Biochemist: The target is a bacterial ASCH domain-containing protein.

Target sequence: MSSLTPEEFWDLYEETLDEKLDHPHIEISIAGNAEIADELLALYLSGKKSAGSGLVKDYELAGDPLPEVDNFWIILDSKNNPRCIVKTIAVEINKFSDISKKIAEAEGEGDLSVEYWKKAHRDFFTPYLNDWGIVDLDDEDVVTEFYEVVFQK

Starting minibinder: QRRSLNELRRRAKEELAEAARRGLLDLDVIREIAEKYGVMIRSVLAEDEDGELAYEFRVGFWPYAPAQ

The two are predicted to dock like this:
Amino acid sequence: MSSLTPEEFWDLYEETLDEKLDHPHIEISIAGNAEIADELLALYLSGKKSAGSGLVKDYELAGDPLPEVDNFWIILDSKNNPRCIVKTIAVEINKFSDISKKIAEAEGEGDLSVEYWKKAHRDFFTPYLNDWGIVDLDDEDVVTEFYEVVFQK
Amino acid sequence: QRRSLNELRRRAKEELAEAARRGLLDLDVIREIAEKYGVMIRSVLAEDEDGELAYEFRVGFWPYAPAQ
């Protein structure tokens, strides 16, 4: 059985709606590590993951707009099969030092503690802090998207 | 040894553009490029004037490491 393309998968979702969306912003996120892709997908599908975070500075350096409410994400498995669509329902910007228990729990990682979240993210960002021109990660703005699964197969 | 984030981003975008020009771009190629440079690649679906979906690429560094 052939897999659906992301476009075909979106069309299936759109057929469930009362009205066609007017110019939806749709992203497909592709991780370079297949095991991580399947782990993240499992967190989305189980409901354990309902948020994701990045550095505002990374968006600025890339010249990319910050995420917005009503953006959609098509989530792929490690074989590039689309498996669910999530919709951004809220966006928060917080200092790294101020990340809340709510955010750590919604991201679904580890033991769901703020301490685990901060260590994982600090370890991830530390090799690149100078490239972002970051002196103290604790003072940097983190953008968090909260989302809901609106379609799955 | 270690390339800057801007250099990694630039190289990934160049390879994506080259693959697209050669008609070789697909999700598997995009994943290979993401893995090669240790980046995440976001593909934005947009309609062109003919109503066909097209990709715009964004390259970034978003944490995705679950515990353990």

Structural biologist: Every structure and every verdict on binding here comes from prediction, not measurement.

Biochemist: What does Glu35→Ile do? That glutamate, on the binder's second helix, rests against target Gly32.

Structural biologist: The mutation is computed to be about neutral. Isoleucine meets the same glycine, which suggests that this contact doesn't need a charge. The starting design remains our template.

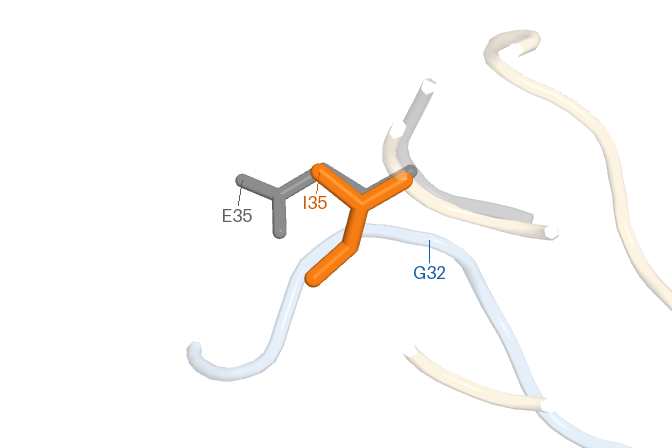
Glu35→Ile beside target Gly32, with the old side chain gray, the new one orange and target residues blue. Only one of the repeated predictions is pictured each time, with dashes for its possible hydrogen bonds; the description keeps to bonds found in a majority of the models.

Biochemist: And Trp62→Asp? The loop tryptophan lies against target Tyr59 and hydrogen-bonds to it.

Structural biologist: This variant is expected to be a much stronger binder and becomes the template. Aspartate only grazes target Ala31 and Gly32, but the binder's second helix gains contacts with target Ala31, Gly32 and Ala34. Removing the bulky ring may let the binder settle closer to that stretch.

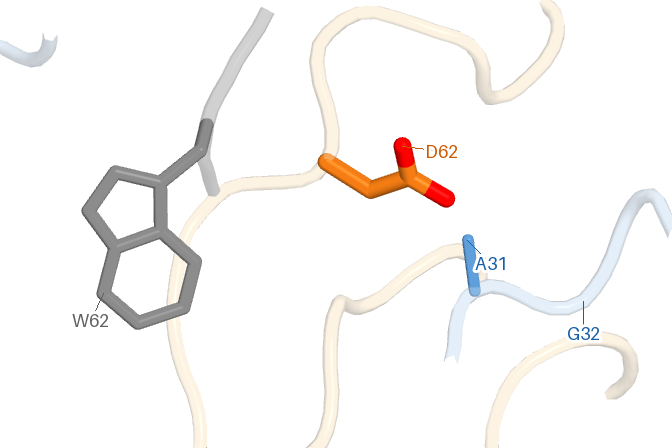
Trp62→Asp near target Ala31 and Gly32, with the old binder laid onto the new pose.

Biochemist: Next door, binder Pro63 touches target Phe124. How does Pro63→Ile fare?

Structural biologist: It is less likely to bind, by the model, so proline stays. Isoleucine reaches target His121 and Phe125 as well as Phe124, but binder Leu5 and Arg9 lose touch with target Leu61. Proline's restraint on the loop may matter more than extra local packing.

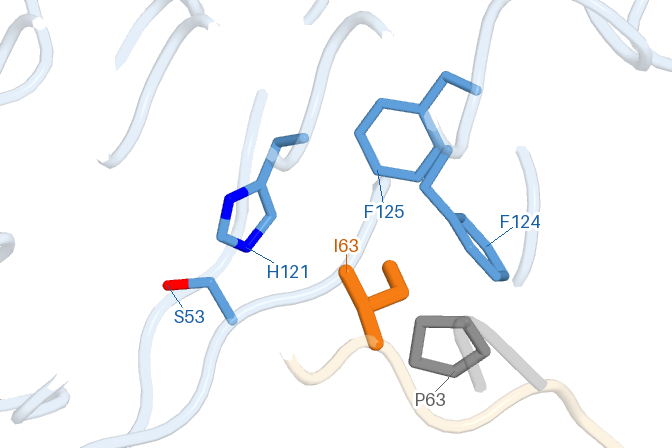
Pro63→Ile with target Ser53, His121, Phe124 and Phe125.

Biochemist: In the binder's first helix, Asn6 leans on target Leu61. What about Asn6→Phe?

Structural biologist: Predicted binding is essentially unchanged, and we keep the template. Phenylalanine finds no lasting partner on the target, so the asparagine's contact seems dispensable.

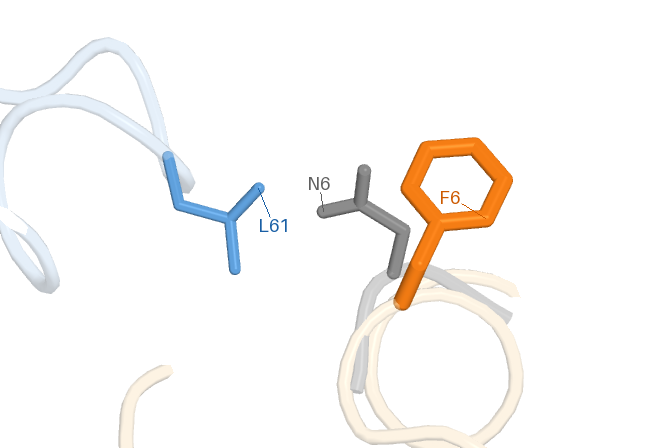
Asn6→Phe near target Leu61.

Biochemist: Leu45→Arg + Arg58→Ile alters both binder strands. Leu45 touches target Glu7 and Ile26, pairing with the latter's backbone. Arg58 forms a salt bridge to target Glu27 and contacts Asp64 and Pro65.

Structural biologist: Together they are computed to be favorable, and both enter the template. Arg45 keeps the backbone bond and packing with target Ile26, while Ile58 retains only Asp64. The lost salt bridge is apparently affordable. Arginine at 45 might suit the acidic surroundings of target Glu7, but no bridge appears there, and neither mutation can be credited alone.

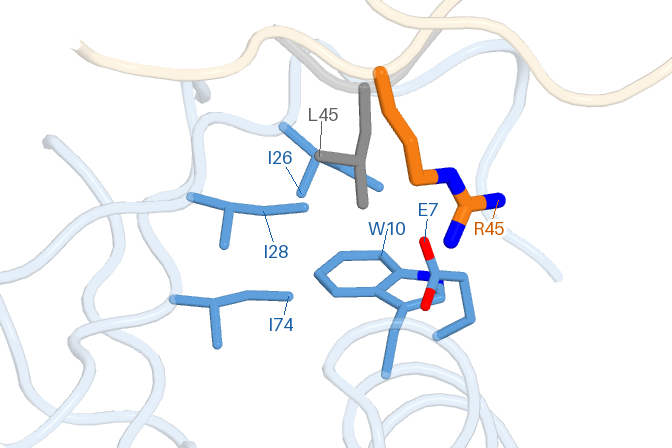
Leu45→Arg with target Glu7, Trp10, Ile26, Ile28 and Ile74.

Biochemist: Now Arg3→Leu + Phe61→Pro, both in loops. Arg3 has no steady partner, while Phe61 sits among target Phe124, Phe125, Tyr128 and Trp132.

Structural biologist: By the model, this variant is more likely to bind, and it takes over as the template. Leu3 also lacks a steady partner. Pro61 nestles against target Asp58, Phe124, Tyr128 and Trp132. Proline rings often pack well on aromatic faces and can stiffen a loop, a plausible explanation, although Leu3 could contribute.

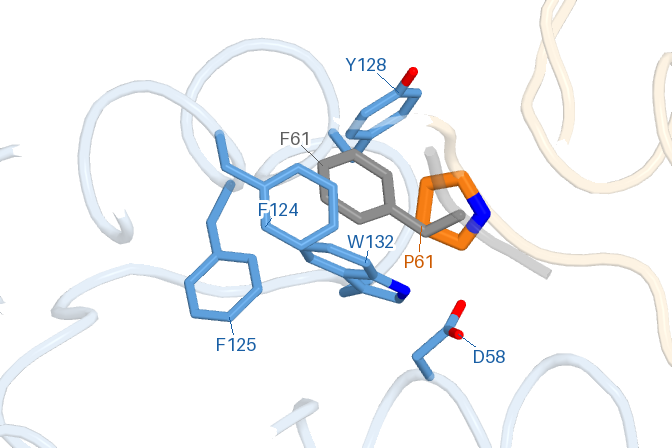
Phe61→Pro among target Asp58, Phe124, Phe125, Tyr128 and Trp132.

Biochemist: What happens with Pro61→Phe + Tyr64→Ser? Pro61 has the contacts you just listed, and Tyr64, further along the binder loop, touches target Asn33 and Ile36.

Structural biologist: The result is expected to be a weaker binder, so it is set aside. Phe61 reaches only target Phe124, and Ser64 touches Leu40 in place of the tyrosine's partners. Poorer packing at either position could be responsible.

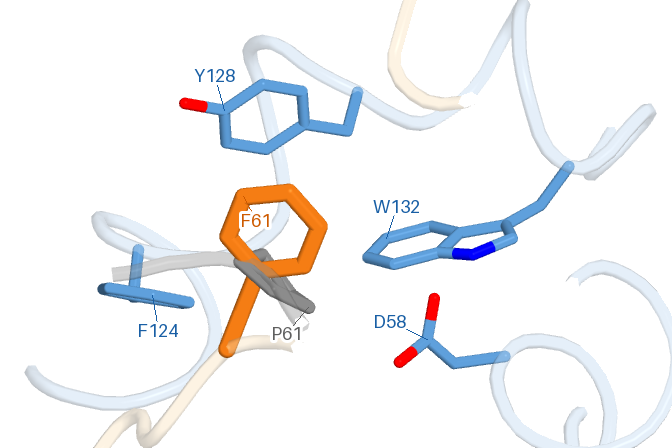
Pro61→Phe with target Asp58, Phe124, Tyr128 and Trp132.

Biochemist: And Pro61→Arg alone, at that same aromatic patch?

Structural biologist: That is computed to be unfavorable, and proline stays. Arginine still contacts target Phe124, Tyr128 and Trp132 and adds a hydrogen bond to the Phe124 backbone, but it misses Asp58. The bond may not repay the cost of confining a long, flexible side chain.

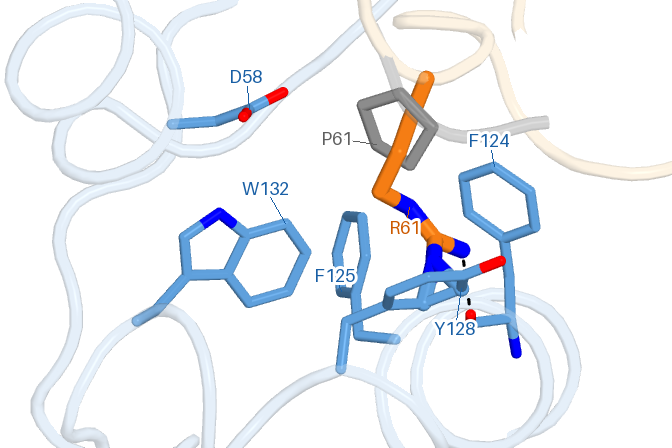
Pro61→Arg with target Asp58, Phe124, Phe125, Tyr128 and Trp132.

Biochemist: On the binder's first strand, Arg42 makes a salt bridge with target Glu27 and touches Ser29. How does Arg42→His compare?

Structural biologist: It is about as likely to bind, by the model, and the template keeps arginine. Histidine hydrogen-bonds to target Glu27 and Ser29 and also contacts Trp73. Those interactions probably make up for the salt bridge.

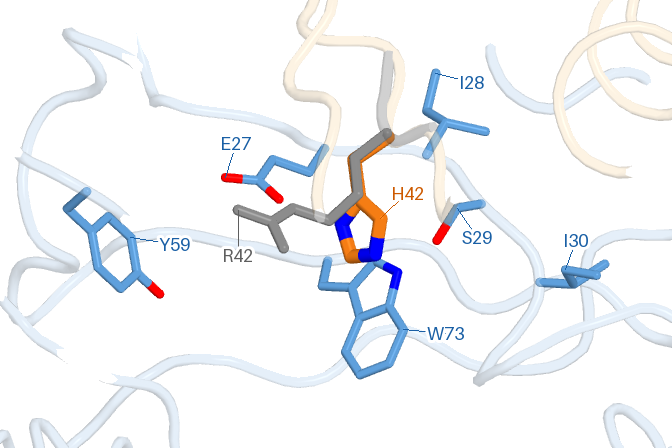
Arg42→His with target residues including Glu27, Ser29 and Trp73.

Biochemist: Lys13→Tyr changes a first-helix residue with no steady target contact. What follows?

Structural biologist: A much weaker binder is expected, so lysine is retained. Tyrosine makes no steady contact either, yet the binder adopts a different pose. The contacts don't explain why.

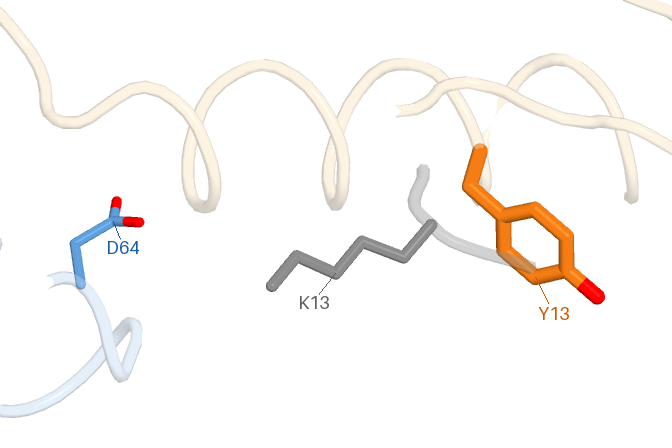
Lys13→Tyr with target Asp64.

Biochemist: Back at binder Arg42, with its bridge to target Glu27 and contact with Ser29, what about Arg42→Tyr?

Structural biologist: It is computed to be strongly unfavorable and isn't kept. Tyrosine lies against target Ser29 and Trp73 but leaves Glu27 unpartnered by this position. Arginine and histidine both engage that carboxylate, so a polar link to it seems to be what counts.

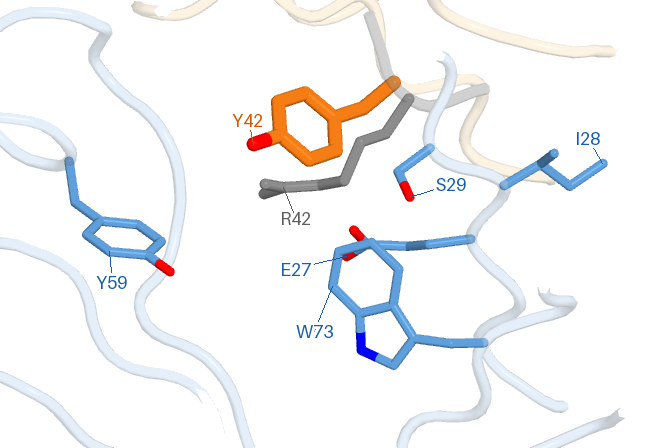
Arg42→Tyr with target Glu27, Ile28, Ser29, Tyr59 and Trp73.

Biochemist: Consider Arg2→Leu + Leu5→Trp. Arg2, near the binder's N-terminus, just brushes target Pro127. Leu5, in the first helix, fits against target Tyr128, Asp131 and Trp132, with a backbone hydrogen bond to Asp131.

Structural biologist: The model makes this variant far less likely to bind, so the template stands. Leu2 has no stable contact. Trp5 keeps target Tyr128 and Asp131 but loses Trp132, and the salt bridge from binder Arg9 to target Asp58 disappears. The larger ring may displace the helix, though the two mutations aren't separated.

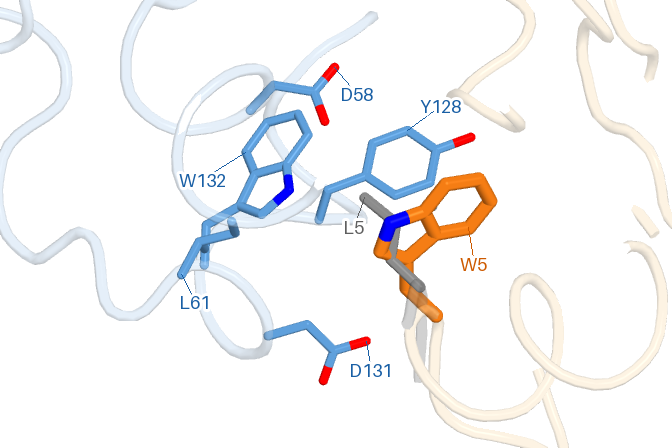
Leu5→Trp with target Asp58, Leu61, Tyr128, Asp131 and Trp132.

Biochemist: Leu53, on the binder's second strand, contacts target Glu7. What does Leu53→Pro give?

Structural biologist: It is expected to be a far weaker binder and is dropped. Proline loses that contact, and binder Leu27 and Met40 part from target Leu76 and Gly32, respectively. With no amide hydrogen and a restricted backbone, proline may distort the strand.

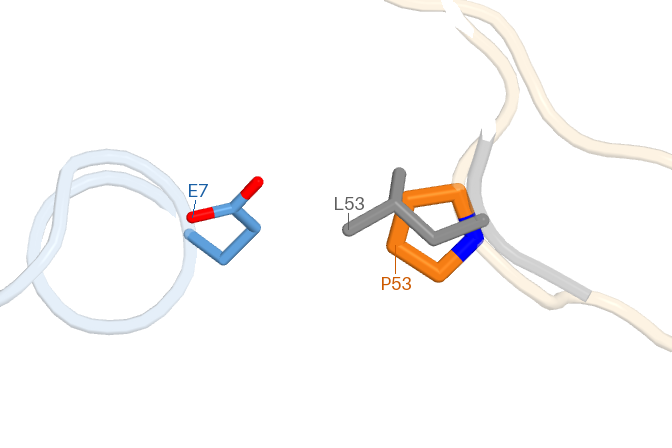
Leu53→Pro near target Glu7.

Biochemist: How about Asp28→Thr + Ile58→Leu? Asp28, in the binder's second helix, hydrogen-bonds to target Asn80, and Ile58 touches target Asp64.

Structural biologist: The pair is computed to be unfavorable, and neither is adopted. Thr28 hardly reaches target Asn80, while Leu58 still meets Asp64. The missing hydrogen bond is a plausible cause, but leucine also tends to favor strands less than isoleucine does.

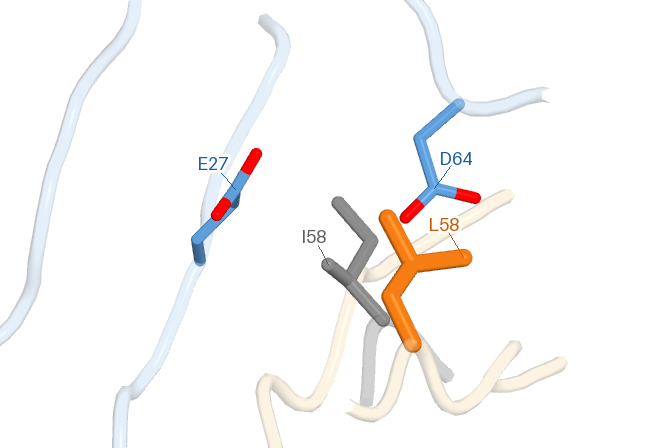
Ile58→Leu with target Glu27 and Asp64.

Biochemist: What of Pro61→Tyr, where proline sits against target Asp58, Phe124, Tyr128 and Trp132?

Structural biologist: By the model it is much less likely to bind, leaving the template as it is. Tyrosine hydrogen-bonds to the backbone of target Phe124 and contacts Phe125, Tyr128 and Trp132, but not Asp58. As with arginine, a new bond doesn't seem to replace proline's compact shape and rigidity.

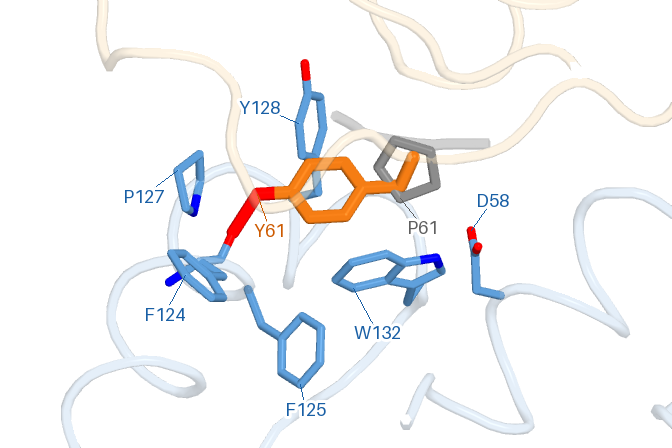
Pro61→Tyr with target residues including Asp58, Phe124, Tyr128 and Trp132.

Biochemist: Then Lys13→Ala + Tyr64→Ser? Binder Lys13 has no regular partner, and Tyr64 lies on target Asn33 and Ile36.

Structural biologist: This combination is computed to be highly unfavorable and is discarded. The pose changes, and neither new residue holds a target contact. Both positions have figured in earlier setbacks, so the cause could be lost tyrosine packing, an indirect role of the lysine, or both.

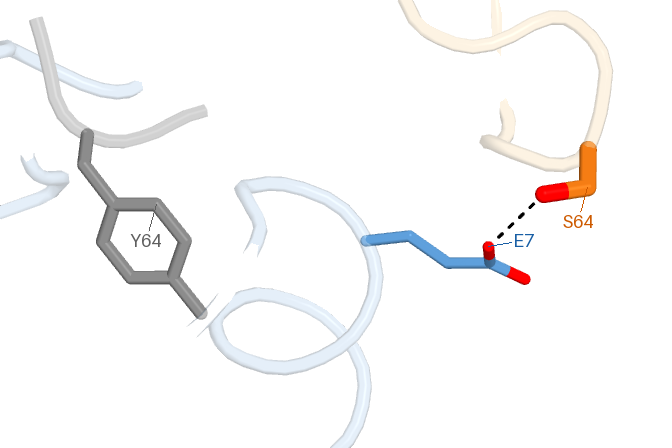
Tyr64→Ser with target Glu7, the old binder laid onto the new pose.

Biochemist: Gly38, in the loop before the binder's first strand, only skims target Tyr128. How does Gly38→Phe do?

Structural biologist: We expect a much weaker binder, so glycine stays. The ring still only skims Tyr128, while binder Asn6, Leu27 and Met40 lose contacts. Glycine may permit a turn geometry that phenylalanine adopts poorly.

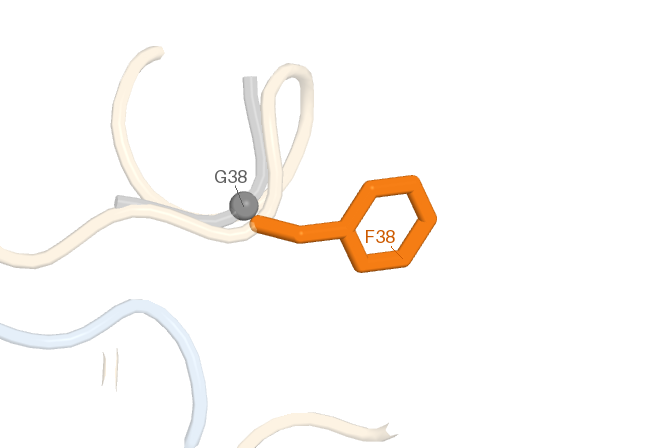
Gly38→Phe, with no target residue close enough to be drawn.

Biochemist: And Met40→Thr + Asp62→His? Met40, on the binder's first strand, touches target Gly32. In this template, binder Asp62 contacts target Asn33 and hydrogen-bonds to it.

Structural biologist: That variant is far less likely to bind, by the model, and isn't carried forward. The prediction can't place it reliably on the target, so I can't describe new contacts or say which mutation is responsible.

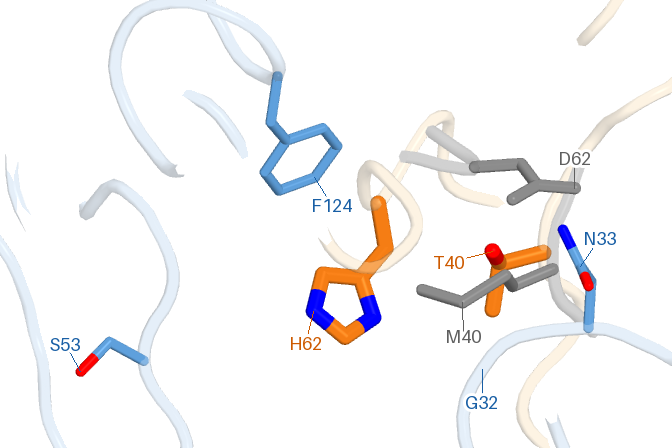
Met40→Thr + Asp62→His laid onto the earlier design's pose, with target Gly32, Asn33, Ser53 and Phe124.

Biochemist: Which design comes out best overall?

Structural biologist: The template carrying Arg3→Leu + Leu45→Arg + Arg58→Ile + Phe61→Pro + Trp62→Asp. It is expected to be a much stronger binder than the starting design, and its interface is predicted with confidence.

Its sequence: QRLSLNELRRRAKEELAEAARRGLLDLDVIREIAEKYGVMIRSVRAEDEDGELAYEFIVGPDPYAPAQ

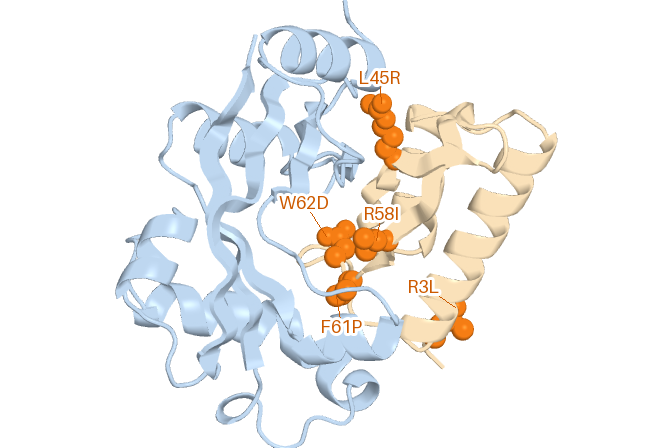
The whole final complex, with the target pale blue, the binder pale orange and side chains that differ from the start as orange spheres.

Biochemist: So what does this target want from a binder?

Structural biologist: The predictions favor a paired strand supported by helices and a loop. Binder Ser43 and Arg45 bond backbone to backbone with target Ile28 and Ile26. Beside them, binder position 42 does best with a side chain that engages target Glu27, either arginine or histidine, while binder Leu53 and Tyr55 meet target Glu7.

On the binder's first helix, a medium-sized hydrophobic Leu5 fits target Tyr128 and Trp132, and a positive Arg9 pairs with target Asp58. On the second, polar Asp28 and Arg31 hydrogen-bond to target Asn80, with binder Leu27 packed alongside.

In the binder loop, the model prefers prolines at 61 and 63 against the aromatic patch around target Phe124, and retains Tyr64 against target Asn33 and Ile36. The clearest single gain is a small, polar aspartate in place of tryptophan at binder position 62.

The predictions argue against arginine or tyrosine at binder position 61, tyrosine at 42 and proline in the strand at 53. They also disfavor the aromatic replacements tried at binder Lys13 and Gly38, so a residue with little target contact isn't necessarily free to change.